Designing a minibinder for a winged helix protein

The binder covers a largely helical surface on a winged helix DNA-binding domain-containing protein from Bacillaceae, where leucines and tyrosines lie among polar side chains and short loops. Nothing here is measured in a lab: the structures are computed, and each effect is judged from the modelled interface.

Target sequence: MTDKPLNKLNDLIHGKARLGIMSLLMTYGEGDFSFLKDQLGLSDGNLGAHIRKLEEAGYLDVTKLFQNRKPRTLCRLTNEGKDAYADYLATLEEMLYGKERDNHGDKN

Starting binder, 68 residues: SLKELLKKLKEEKDDYKEFFDEVIKRAEKKKGGKQAEKFEKSIKKLGKILLSALKVAMDAVKEELKKQ

This is the structural model for those sequences.
């Protein structure tokens, strides 16, 4: 018996702020730091830390540029990030509905 | 312990609900057009599924506690 029934969930995605970031980017395609912060109600430090974690995992493309003489951080999901988010949602649905479709391959 | 796991799962579920409720509230107030409405629907669906999955996990832990 496992002591963590949610052990199958991707820990990099399973978090309120990171789920919010990924859901926003899935819907809007891209977003800058100010947009993400405003939509999610996060502090600068908290949002920055989450963006860095997603970027380091390969889930987020981060472009730093200047626009109107101000720094701008633009975020977009990578294809790997989009796939990982979809897998996360599929895992949640399997937990909820108890589907019998287990893995057939050597994915683990 | 299973009692500690159950407490942590409940705290996590409450924390997610509070966060998603606030995000949804912000989206509703902004009147941001079609994409804002699409995001609102998407985050509501995500929240519903996630909170339901956490409840299933909590129920499983409760059943294991009955065996002790």
């Amino acid at each position: 018996m496992t002591d963590k029934p949610l052990n199958k969930l991707n820990d990099l995605i399973h978090g309120k702020a990171r789920l919010g970031i990924m859901s926003l980017l899935m819907t809007y395609g891209e977003g800058d730091f100010s947009f993400l912060k405003d939509q999610l109600g996060l502090s600068d430090g908290n949002l920055g830390a989450h963006i860095r974690k997603l970027e380091e995992a390969g889930y987020l493309d981060v472009t730093k540029l200047f626009q109107n003489r101000k720094p701008r951080t633009l975020c977009r999901l990578t294809n790997e990030g989009k796939d990982a988010y979809a897998d996360y949602l599929a895992t949640l649905e399997e937990m909820l509905y108890g589907k019998e479709r287990d893995n057939h391959g050597d994915k683990n | 312990s299973l009692k500690e796991l159950l407490k942590k799962l409940k705290e996590e579920k409450d924390d997610y609900k509070e966060f998603f409720d606030e995000v949804i509230k912000r989206a509703e107030k902004k009147k941001g057009g079609k994409q804002a409405e699409k995001f609102e629907k998407s985050i509501k669906k995500l929240g519903k599924i996630l909170l339901s999955a956490l409840k299933v996990a909590m129920d499983a832990v409760k059943e294991e506690l009955k065996k002790q």

The binder meets the target with two helices. Each round mutates the baseline, the best design so far, and is compared with it.

Round 1 makes F19K. Binder Phe19, in the first helix, rests against target Lys16, Ala17, Leu40 and Leu42. Briefly, what does F19K do to binding?

Prediction: It greatly impairs it. The model can no longer place the binder with confidence. A charged lysine is probably a poor substitute for a ring in this mostly nonpolar site beside another lysine.

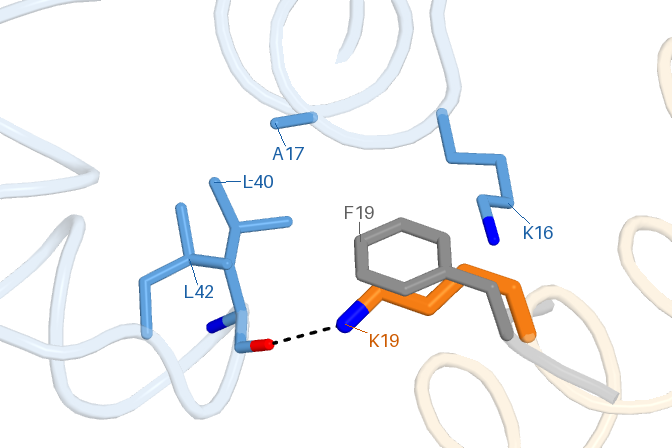
F19K near target Lys16, Ala17, Leu40 and Leu42, with the old side chain gray, the new one orange and target residues blue. Only one of the repeated predictions is pictured each time, with dashes for its possible hydrogen bonds; the text goes by what most predictions agree on, which may be fewer bonds.

Round 2 pairs A36G with K38F in the second helix. Binder Ala36 hydrogen-bonds through its backbone to target Tyr28, and binder Lys38 lies against target Thr27. Is this variant likely to gain or lose affinity?

Prediction: Likely to lose affinity. Gly36 keeps the backbone bond, but Phe38 only grazes Thr27. The weaker contact or glycine's tendency to loosen a helix could be responsible.

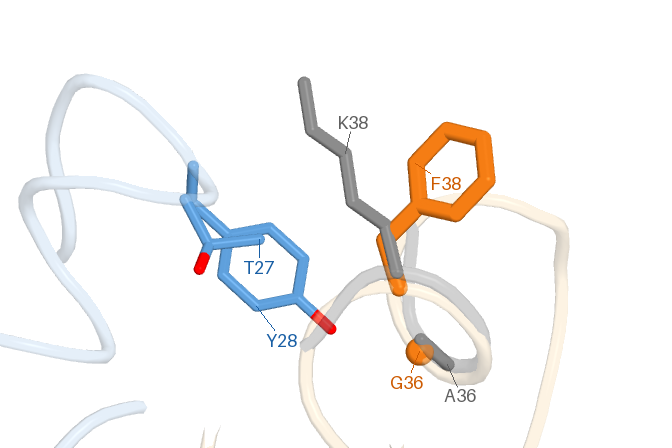
A36G and K38F beside target Thr27 and Tyr28.

Round 3 tries L50M. Binder Leu50, in the second helix, packs against target Leu92. Is L50M expected to increase affinity?

Prediction: No, a decrease is expected. Met50 keeps Leu92 and reaches target His14 and Tyr88, but binder Phe19 and Phe20 lose target Leu40 and Leu19, respectively. The longer side chain may gain its contacts by disturbing the neighboring helix's fit.

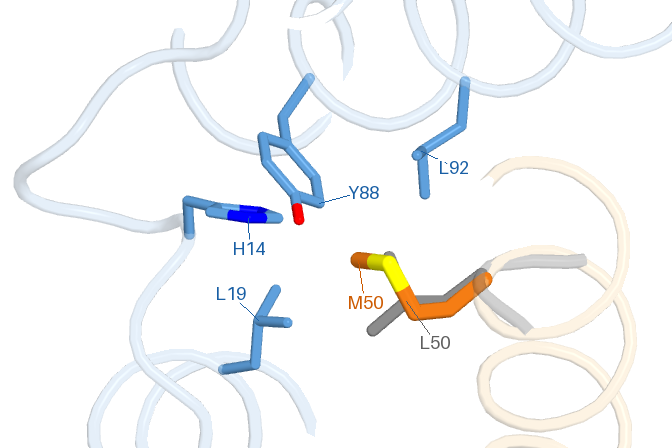
L50M with target His14, Leu19, Tyr88 and Leu92.

Round 4 combines L5I and L46D. Binder Leu5, in the first helix, touches target Pro5, while binder Leu46, in the second, touches target Leu19. Is binding better afterward, or not?

Prediction: Not better, and far worse. Ile5 has no lasting contact. Asp46 leaves Leu19, hydrogen-bonds to target Tyr85 and touches Leu89. Putting a charge among leucines probably costs more than one hydrogen bond repays, though L5I may share the blame.

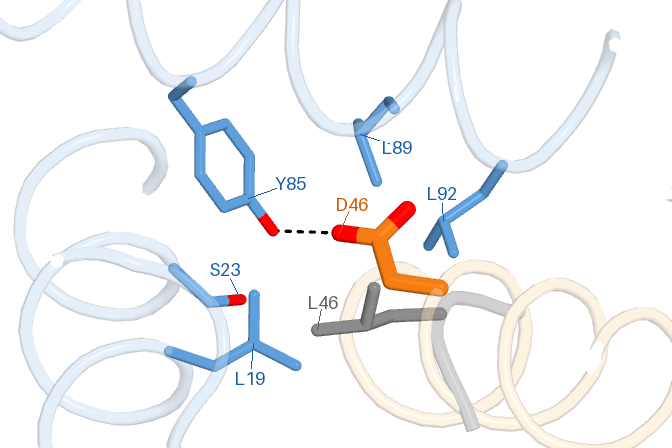
L46D with target Leu19, Ser23, Tyr85, Leu89 and Leu92.

Round 5 makes E12H. Binder Glu12, in the first helix, forms a hydrogen bond with His14 in a target loop. In short, how does E12H affect binding?

Prediction: It impairs it. His12 finds no stable partner on the target. Glutamate's flexible reach and carboxylate likely suit His14 better than a second imidazole ring does.

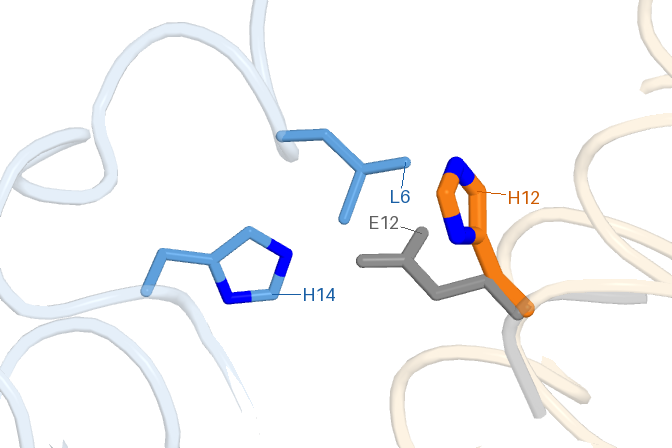
E12H near target Leu6 and His14.

Round 6 tries Q35L. Binder Gln35, in the second helix, lies against target Tyr28. Should this variant gain or lose affinity?

Prediction: It is likely to gain affinity. Leu35 keeps the Tyr28 contact, and a nonpolar side chain plausibly suits the aromatic ring better than an amide. Elsewhere, binder Leu9 meets target Leu6 and binder Arg26 meets target Gly41. Q35L joins the baseline.

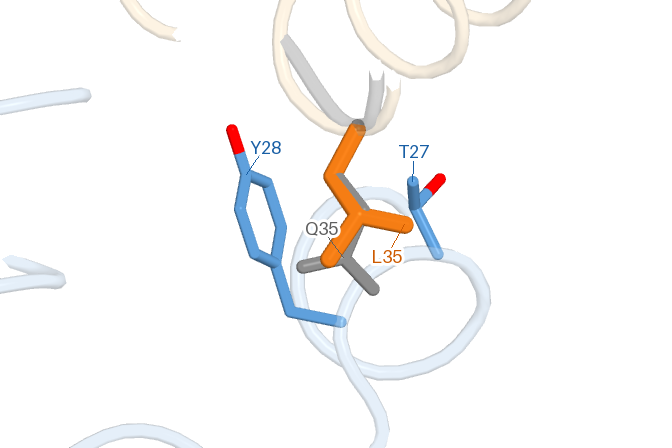
Q35L beside target Thr27 and Tyr28.

Round 7 pairs F19E with L35R. Binder Phe19 sits among target Lys16, Ala17, Leu40 and Leu42, and binder Leu35 covers target Tyr28. Is an increase in affinity expected?

Prediction: No, a large decrease is expected. No reliable binding arrangement emerges. Both nonpolar contacts receive charged replacements, and round 1 suggests that losing Phe19 could be enough, even with target Lys16 nearby as a possible partner for glutamate.

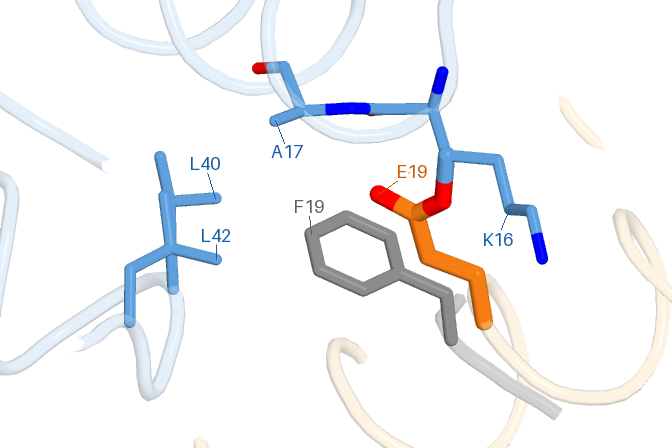
F19E with target Lys16, Ala17, Leu40 and Leu42.

Round 8 makes F19V and L35N, again replacing the binder's ring beside target Leu40 and Leu42 and its leucine on target Tyr28. Is binding better, or not?

Prediction: No, it is much worse. The binder's placement is again uncertain. Valine is nonpolar but small, so position 19 may need bulk as well as hydrophobicity, although the effect of Asn35 cannot be separated out.

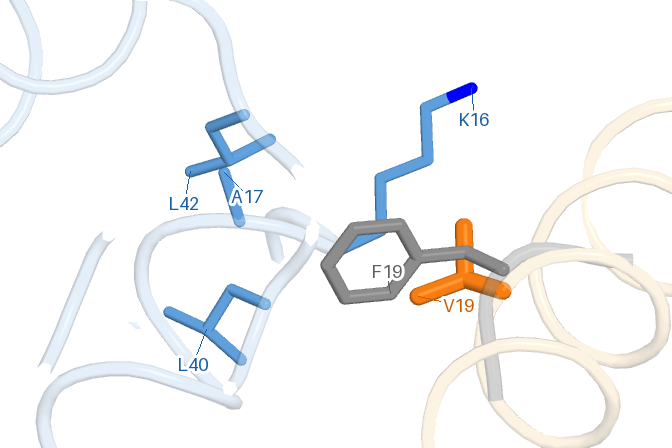
F19V with target Lys16, Ala17, Leu40 and Leu42.

Round 9 combines F20L and A57L. Binder Phe20, in the first helix, contacts target Leu19, and binder Ala57, in the second, contacts target Pro5. Briefly, what happens to binding?

Prediction: It weakens. Leu57 adds target Leu6 and Met95 to Pro5, but Leu20 loses steady touch with the target, and binder Tyr16 rearranges its hydrogen bonds. Leucine may be too short at position 20, or too bulky at 57.

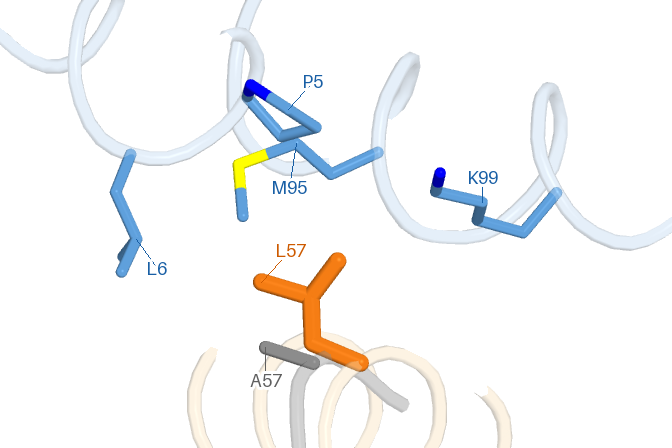
A57L with target Pro5, Leu6, Met95 and Lys99.

Round 10 makes D15L and F39W. Binder Asp15, in the first helix, forms a salt bridge with target Lys16. Binder Phe39, in the second, nestles among target Ser23, Leu24, Thr27 and Tyr28. Is the variant likely to gain or lose affinity?

Prediction: Likely to lose it. Trp39 keeps all four neighbors and hydrogen-bonds to target Gln39, but Leu15 hardly reaches Lys16, and binder Phe19 loses target Ala17, Leu40 and Leu42. The missing salt bridge or a shift caused by the larger ring could explain the loss.

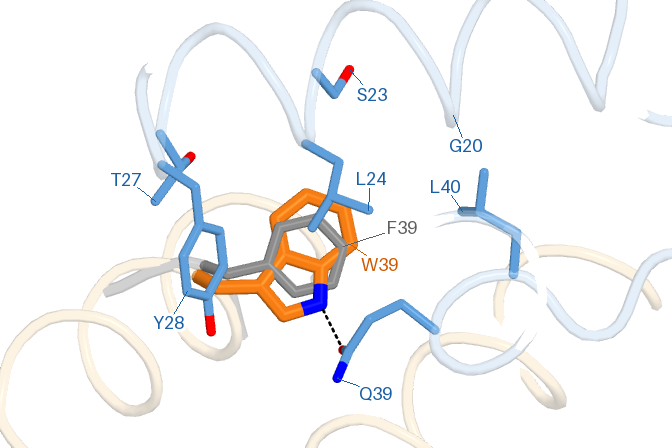
F39W with target Gly20, Ser23, Leu24, Thr27, Tyr28, Gln39 and Leu40.

Round 11 pairs K30M with S42Q. Binder Lys30, in the first helix, forms a salt bridge with target Asp38 and touches Gln39. Binder Ser42, in the second, just brushes target Ser23 and Thr27. Are these mutations expected to raise affinity?

Prediction: No, a decrease is expected. Met30 lies against target Phe35 and Gln39, while Gln42 only skims target Thr27 and Tyr85. The new packing may not repay the lost charge pair, though either mutation could contribute.

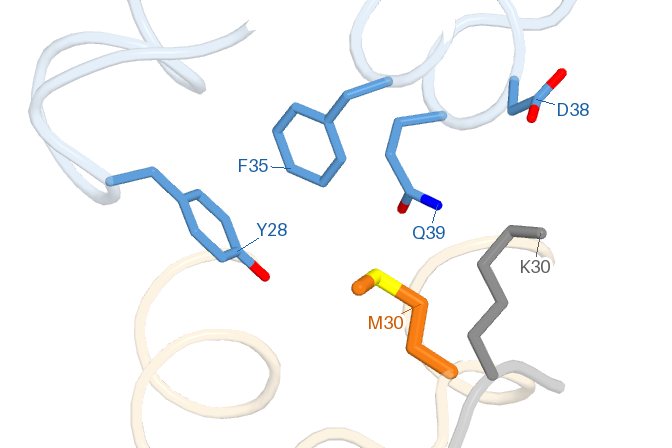
K30M with target Tyr28, Phe35, Asp38 and Gln39.

Round 12 combines E12T and A36V. Binder Glu12 hydrogen-bonds to target His14, and the backbone of binder Ala36 bonds to target Tyr28. Is binding better after this pair?

Prediction: No, it is far worse. Thr12 moves to target Ile13, and Val36 scarcely meets Tyr28. Binder Tyr16 also leaves His14 for target Leu12 and Ile13. As in round 5, losing glutamate's hydrogen bond probably hurts, and both new side chains are beta-branched, which helices tend to disfavor.

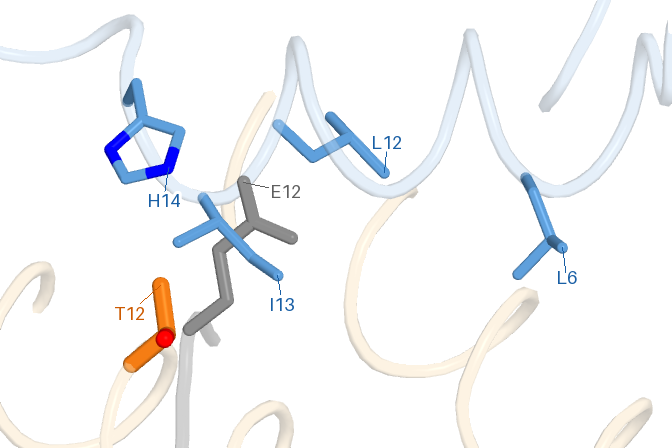
E12T with target Leu6, Leu12, Ile13 and His14.

Round 13 tries Y16V. Binder Tyr16, in the first helix, lies along target His14, Gly15 and Lys16, hydrogen-bonding to His14 and the Gly15 backbone. In brief, what is the effect on binding?

Prediction: It is severely impaired. Val16 touches only Lys16, and binder Asp15 loses its salt bridge to that residue. Valine has neither the ring nor the hydroxyl that appear to hold this loop.

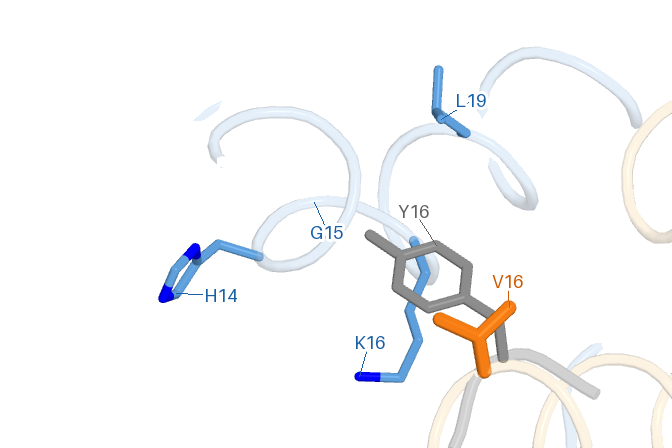
Y16V with target His14, Gly15, Lys16 and Leu19.

Round 14 makes V23L and S52G. Binder Val23, in the first helix, contacts target Leu40, and binder Ser52, in the second, contacts target Leu96. Is this variant likely to gain or lose affinity?

Prediction: Likely to gain affinity. Leu23 only brushes target Gln39 and Leu40, and Gly52 only brushes Leu96, so their own contacts do not explain the gain. The helices may settle differently: binder Phe19 trades target Ala17 and Leu42 for Gly20, binder Arg26 moves from target Gly41 to Gln39, and binder Ala53 reaches target Met95. Neither mutation can be credited alone, and both enter the baseline.

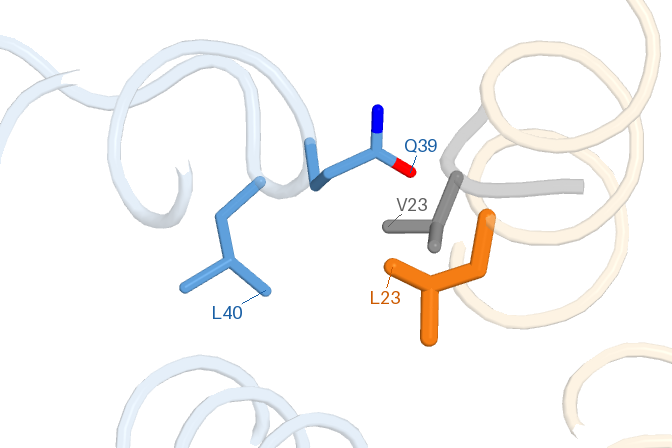
V23L beside target Gln39 and Leu40.

Round 15 pairs R26W with L50Y. Binder Arg26, in the first helix, rests on target Gln39, and binder Leu50 on target Leu92. Is affinity expected to increase?

Prediction: No, a large drop is expected. The model finds no dependable placement for the binder. Either bulky ring might crowd the interface, and crowding at position 50 would fit the methionine result in round 3.

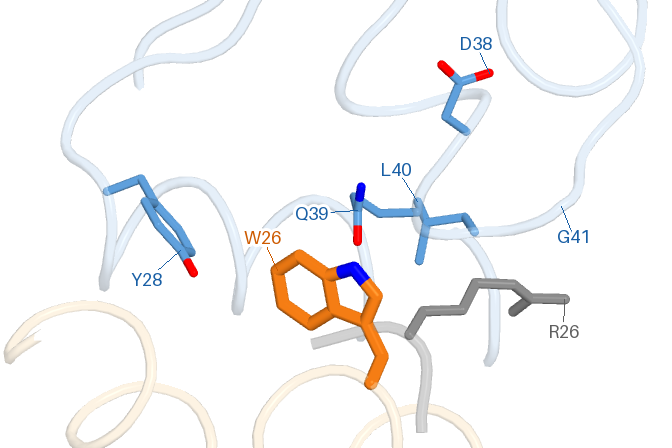
R26W with target Tyr28, Asp38, Gln39, Leu40 and Gly41.

Round 16 tries Y16A. Binder Tyr16 now packs against target His14, Gly15, Lys16 and Leu19 and hydrogen-bonds to the Gly15 backbone. Is binding better after Y16A, or not?

Prediction: Not better, and much worse. Ala16 makes no persistent contact, and binder Phe19 loses target Leu40. Together with the valine result, this suggests that a small side chain cannot span the loop.

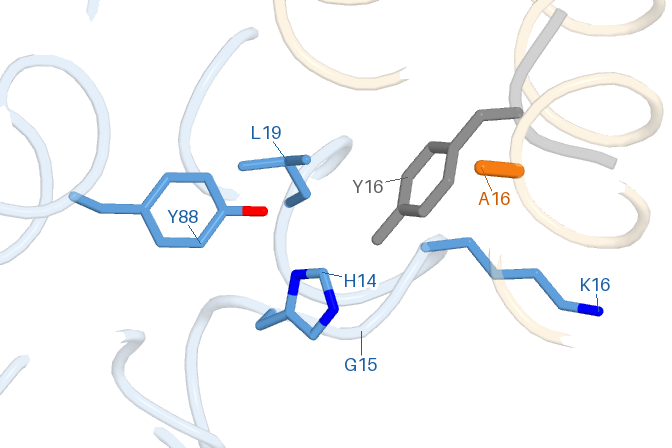
Y16A with target His14, Gly15, Lys16, Leu19 and Tyr88.

The best design overall comes from round 14 and carries V23L, Q35L and S52G. Its modelled interface is confident, and it is predicted to bind far better than the starting design.

Final sequence: SLKELLKKLKEEKDDYKEFFDELIKRAEKKKGGKLAEKFEKSIKKLGKILLGALKVAMDAVKEELKKQ

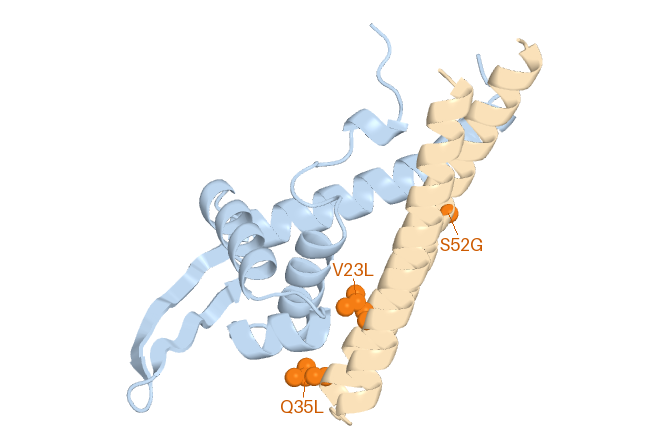
The final complex, with the target pale blue, the binder pale orange and side chains that differ from the start as orange spheres.

What does this target want from a binder? The predictions favor two aromatic anchors on the first helix: Tyr16 to cover and hydrogen-bond to the target's His14–Gly15 loop, and Phe19 beside target Lys16 and Leu40. On the second helix they favor nonpolar Leu35 on target Tyr28, and Leu50 on target Leu92. Binder Glu12 is favored as the polar partner of target His14.

Evidence from paired mutations is less certain. It supports keeping binder Phe20 and Leu46 against target Leu19, Phe39 among target Ser23, Leu24, Thr27 and Tyr28, and Lys30 opposite target Asp38. Binder Leu23 and Gly52 are favored as a pair.

The predictions argue against shrinking the aromatic anchors, putting charges into nonpolar sites, giving up polar partners and lengthening position 50. Extra contacts at a mutated residue are not enough, since several variants gain them and are still predicted to bind less well.